# Substitutions in a nanobody against a DUF1330 protein

The binder, a nanobody, covered a mostly helical surface of a DUF1330 domain-containing protein from Cytophagales, where charged side chains lay among hydrophobic ones. All structures and binding outcomes here were predicted by computation rather than measured.

Target sequence: MLYFTQILFVNEGQEAVFHSFEDRVLPLLQRHRGELLYRVRPLKPAVVATAMGYPYEVHLVTFPTMADFEAYRDDPERLQHMPLKNQSIAKVLLIKGEQLS

Starting binder: EVQVVESGGGLVQPGGSLRLSCAASGFTDGYYIASIAWYRQAPGNQHERVAIISSAGITGYRDSVKGRFTISRDNAKNTGYLQMNSLKSEDTAVYYCATVIRPRPSLGDGPAYWGQGTQVTVSS

Numbering is sequential along each chain, not by an antibody scheme. Each candidate was compared with its parent, the best design up to that point.

1. S54H/A56V altered the CDR2 loop, where S54 rested against target D74 and A56 grazed target A71. The candidate was predicted to be a poorer binder and was dropped. No reliable pose emerged, so crowding by the larger side chains was only a possibility.

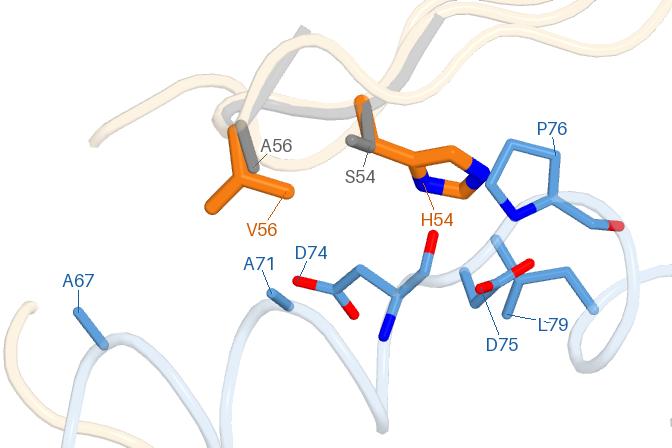
S54H/A56V overlaid on the parent's pose near target A71 and D74, with old side chains gray, new ones orange and target residues blue. Dashes in these pictures mark polar contacts in a single prediction; only those that persist from model to model count as bonds in the text.

2. S54R/L107Y replaced the same serine and the CDR3 leucine lying against target F69 and L94. Against the parent, it lost on predicted affinity. It could not be placed confidently; either replacement may have been too bulky.

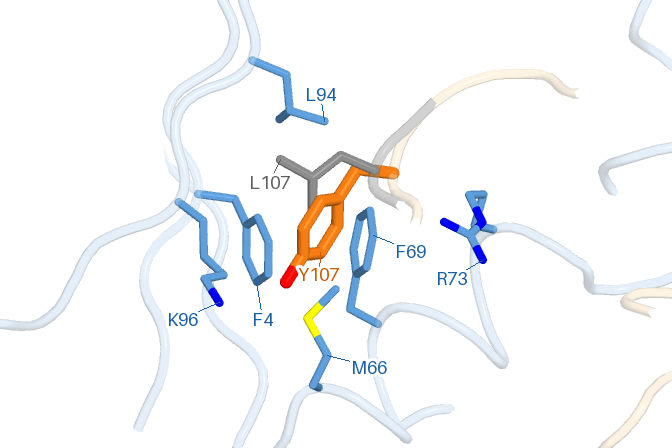
L107Y overlaid on the parent's pose near target F69 and L94.

3. I58R/D109N changed I58, which touched target H32 and P76, and D109, which formed salt bridges with target R78 and K85. The computed outcome was a decline in binding. The pose was uncertain, but neutral asparagine cannot form salt bridges, a plausible cost.

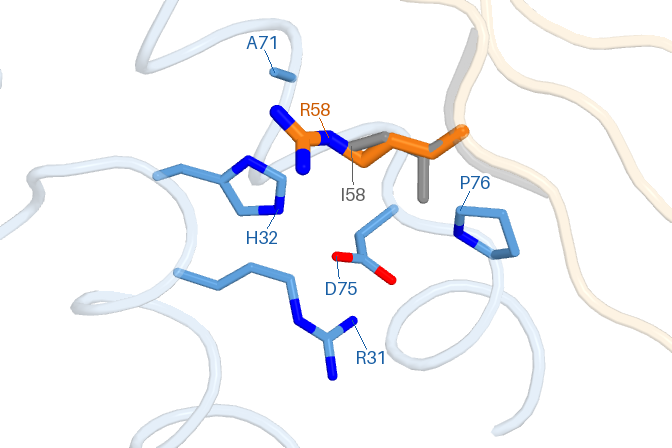
I58R overlaid on the parent's pose near target H32 and P76.

4. D29S/A112L changed a CDR1 and a CDR3 residue, neither in steady contact with the target. The result was a large predicted improvement in binding, and this candidate became the parent. L112 settled against target M82, P83 and N86, while S29 made no steady contact, suggesting that added hydrophobic packing helped, though neither substitution was tested alone. Binder Y39 gained contacts with target Q80 and P83, and L107 a backbone hydrogen bond to target R73. Binder Y32 and R104 released target R73 and E70, respectively.

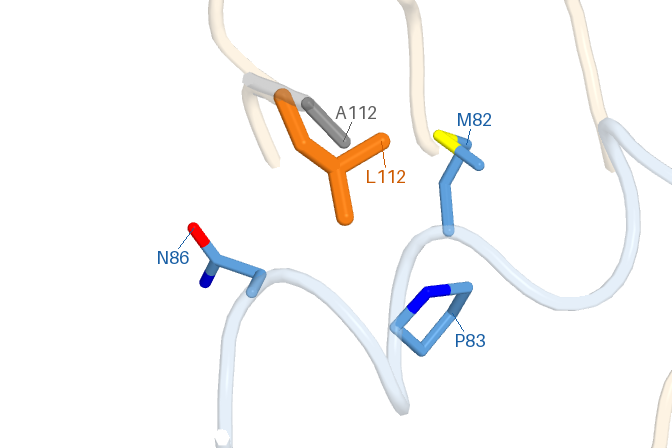
A112L near target M82, P83 and N86, with the old binder overlaid on the new pose.

5. S35W/L112V enlarged S35, which brushed target L79, and shortened the leucine lying on target M82, P83 and N86. The pair impaired modelled binding and was dropped. W35 reached target D74 and L79, but the pose shifted, V112 had no steady contact, and binder Y39 left target Q80 and P83. Valine may have been too short, or tryptophan may have displaced the binder.

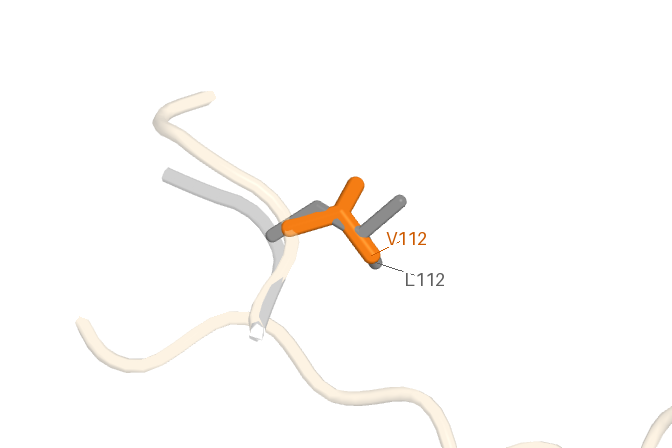
L112V, with the old binder overlaid on the new pose and no target residue close enough to draw.

6. R102S/G108S replaced R102, which formed a salt bridge with target D74 while lying against the like-charged target R73, and G108, which skimmed target R73 and L94. The candidate was predicted to be a severely compromised binder. No dependable pose was found, though losing the salt bridge or the glycine's flexibility could have contributed.

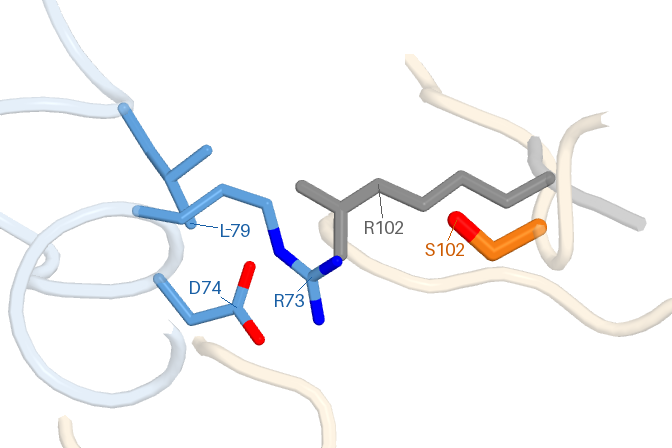
R102S overlaid on the parent's pose near target R73, D74 and L79.

7. L107Y/G108W changed that glycine along with L107, which nestled among target M66, F69, L94 and K96. Against the parent, it lost heavily on predicted affinity. Its placement was unresolved; two adjacent aromatic side chains may have exceeded the available room.

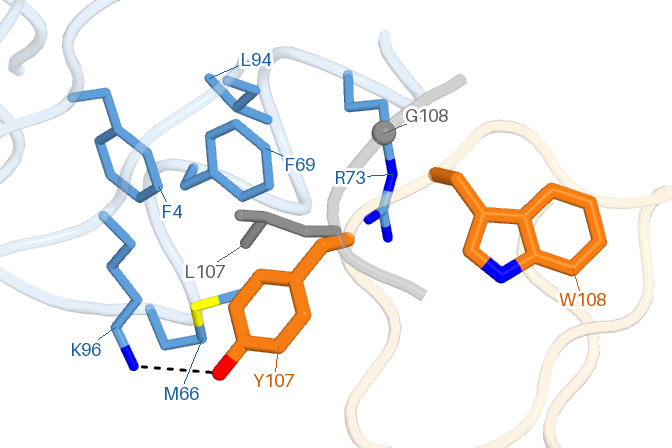
L107Y/G108W near target M66, F69, R73, L94 and K96.

8. I58R/P105G changed I58, which leaned on target P76, and P105, a CDR3 residue without steady target contact. The computed outcome was an improvement in binding, making this the new parent. R58 still touched target P76, G105 found no steady partner, and binder L107 lost its packing with target L94. These contacts did not explain the gain, although glycine may have let the loop relax.

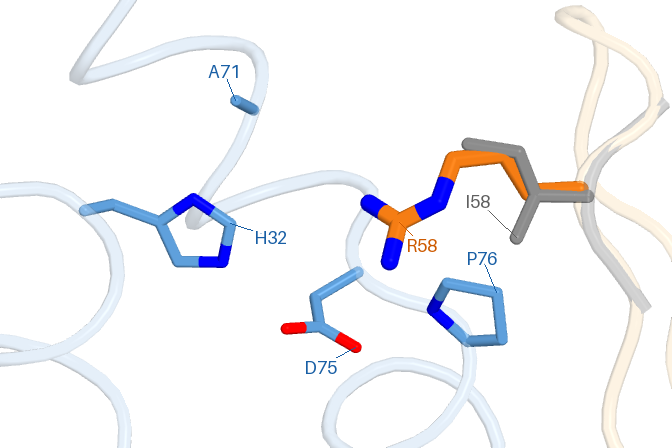
I58R near target H32, A71, D75 and P76.

9. S106D/D109Q altered S106, whose backbone hydrogen-bonded to target R73, and D109, which bridged target R78 and K85 and touched M82. The result was a large predicted loss of binding. D106 kept the backbone bond, but Q109 merely rested against target R73, and the shifted pose cost binder Y39 and I52 contacts. Removing the negative charge beside two positive residues was a likely contributor.

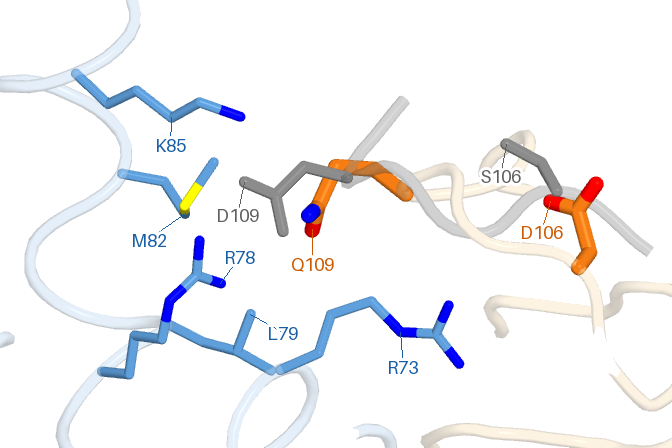
S106D/D109Q near target R73, R78, M82 and K85.

10. L107N/D109E replaced the leucine against target M66, F69 and K96 and lengthened the acid paired with target R78 and K85. Together they greatly impaired modelled binding. E109 preserved both salt bridges, whereas N107 kept target M66 and the backbone bond to R73 but lost F69 and K96. A polar amide probably suited this greasy patch poorly, though glutamate may have shared the blame.

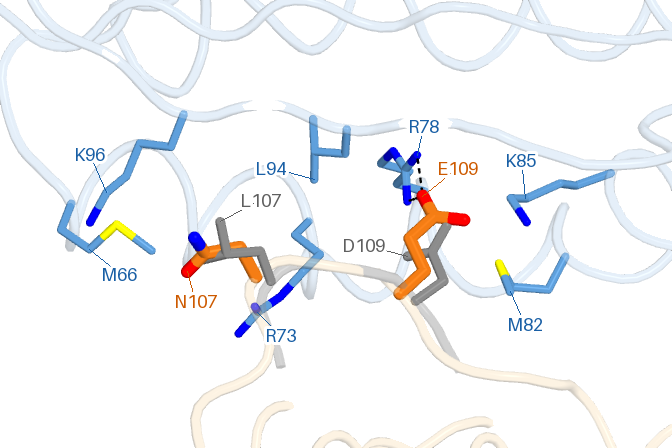
L107N/D109E near target M66, R78, K85 and K96.

11. R58I/P111K restored isoleucine where R58 touched target P76 and replaced a proline with no steady target contact. The candidate was predicted to be a weaker binder. It adopted a different pose, with I58 against target A67 and K111 lacking a steady partner. Proline may have helped shape CDR3, but its loss could not be separated from the reversion.

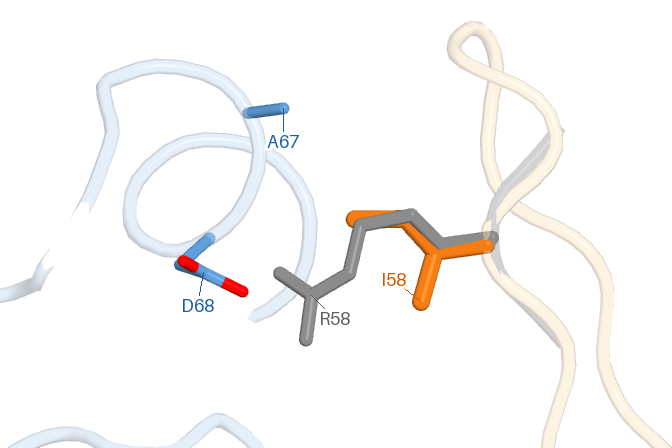
R58I near target A67 and D68, with the old binder overlaid on the new pose.

12. T59V/L112Y changed T59, at the fringe of target P76, and L112, which covered target M82, P83 and N86. It fell far behind the parent in predicted affinity. Both new residues kept those neighbours, but binder I52 lost target Q80 and binder V100 lost target M82. The larger ring may have disturbed nearby packing, though such modest changes hardly explained the size of the drop.

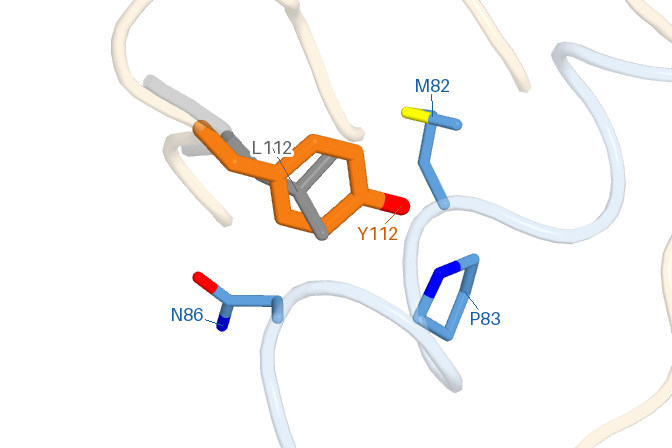
L112Y near target M82, P83 and N86.

13. I52Y/L112W put aromatics in place of that same leucine and of CDR2 residue I52, which fitted against target P76, L79 and Q80. The computed outcome was a steep decline in binding. No trustworthy pose resulted; the rings perhaps overfilled sites suited to branched aliphatic side chains.

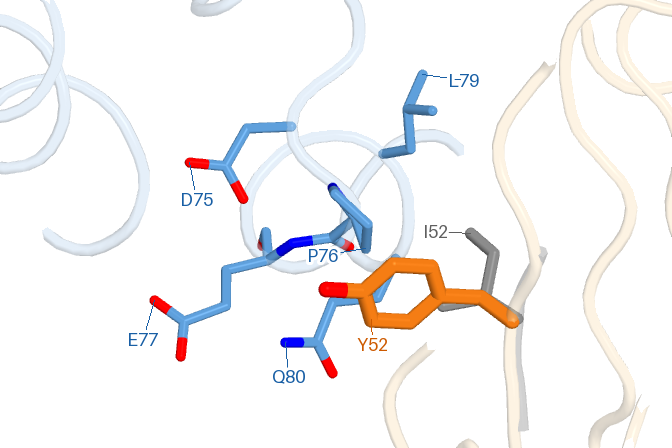
I52Y overlaid on the parent's pose near target P76, L79 and Q80.

14. S54L/S106D replaced S54, in light contact with target D74 and L79, and S106, bonded through its backbone to target R73. The result was a large predicted loss of binding. In a shifted pose, L54 met target A71, D106 lost the backbone bond, and binder Y39 moved from target Q80 and P83 to P76. Extra bulk at position 54 may have pushed the binder out of register.

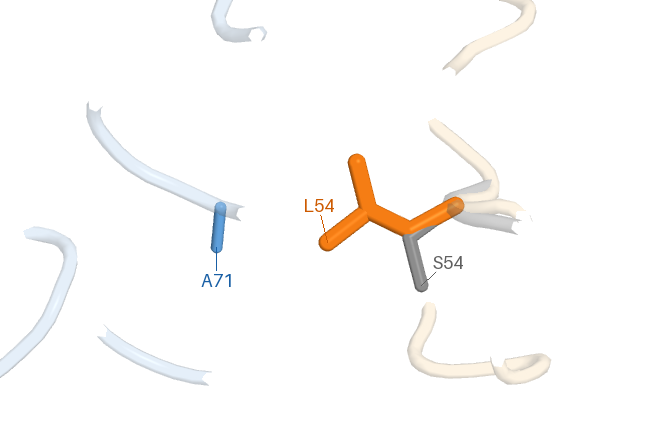
S54L near target A71, with the old binder overlaid on the new pose.

15. G108D/D109E changed the glycine grazing target R73 and L94 and the aspartate bridging target R78 and K85. The pair sharply impaired modelled binding. E109 again held both salt bridges, while D108 only brushed target R73. The contacts offered little explanation; the loop may have needed glycine's backbone freedom, aspartate's shorter reach, or both.

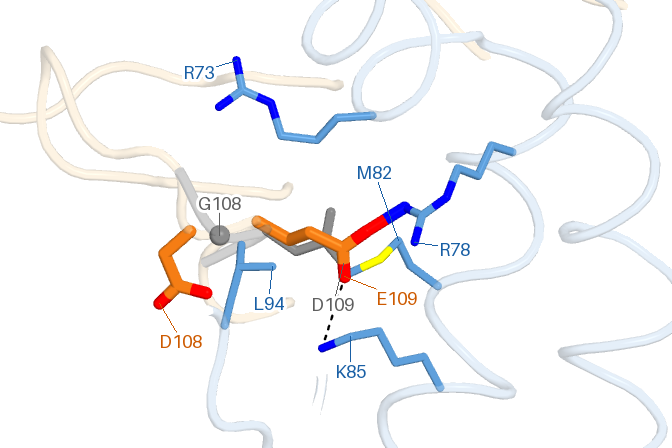
G108D/D109E near target R73, R78, K85 and L94.

16. I52W/L107W enlarged I52, which lay on target P76, L79 and Q80, and L107, which lay on target M66, F69 and K96. The candidate was predicted to be a much poorer binder. The pose shifted: W52 touched target H32, A71 and P76, while W107 lost target K96 and the backbone bond to R73. Binder Y39 also left target Q80 and P83. Accommodating the rings apparently cost contacts elsewhere.

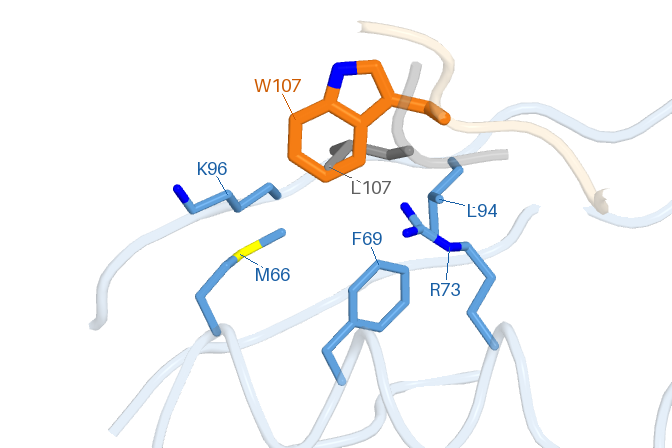
L107W near target M66, F69, R73 and K96.

17. S54R/R102K replaced the serine skimming target D74 and L79 and the arginine that paired with target D74 beside R73. Against the parent, it lost heavily on predicted affinity. With no reliable pose, the cause remained open: arginine may have crowded position 54, or lysine may have matched the charge of R102 without its geometry.

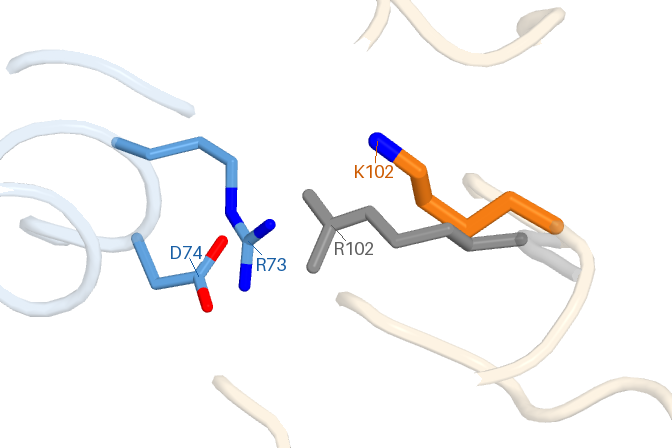
R102K overlaid on the parent's pose near target R73 and D74.

The best design was candidate 8, which carried D29S/I58R/P105G/A112L. It had a confidently modelled interface and was predicted to bind far better than the starting binder.

Final binder: EVQVVESGGGLVQPGGSLRLSCAASGFTSGYYIASIAWYRQAPGNQHERVAIISSAGRTGYRDSVKGRFTISRDNAKNTGYLQMNSLKSEDTAVYYCATVIRPRGSLGDGPLYWGQGTQVTVSS

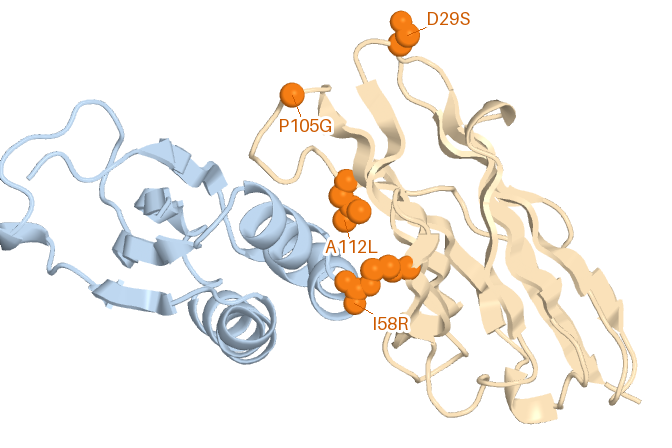
The final complex, with the target pale blue, the binder pale orange and side chains differing from the start as orange spheres.

For this target, the predictions favored medium-sized aliphatic side chains at the main packing sites: binder L112 against target M82, P83 and N86; L107 against target M66, F69 and K96; and I52 against target P76, L79 and Q80. They also favored matched charges, with binder D109 facing target R78 and K85, and binder R102 facing target D74. The backbone of binder S106 and L107 held target R73, while framework residues Y39, R49 and W114 covered the patch around target Q80 and P83. Binder R58, on target P76, was favored in combination with G105.

Because substitutions always came in pairs, single-position preferences remained inferences. Within that limit, the predictions favored keeping binder S54 and G108 small, and avoiding aromatics at 52, 107 and 112, a shorter side chain at 112, a polar one at 107, an acid at 106, and even conservative replacements of R102 or D109.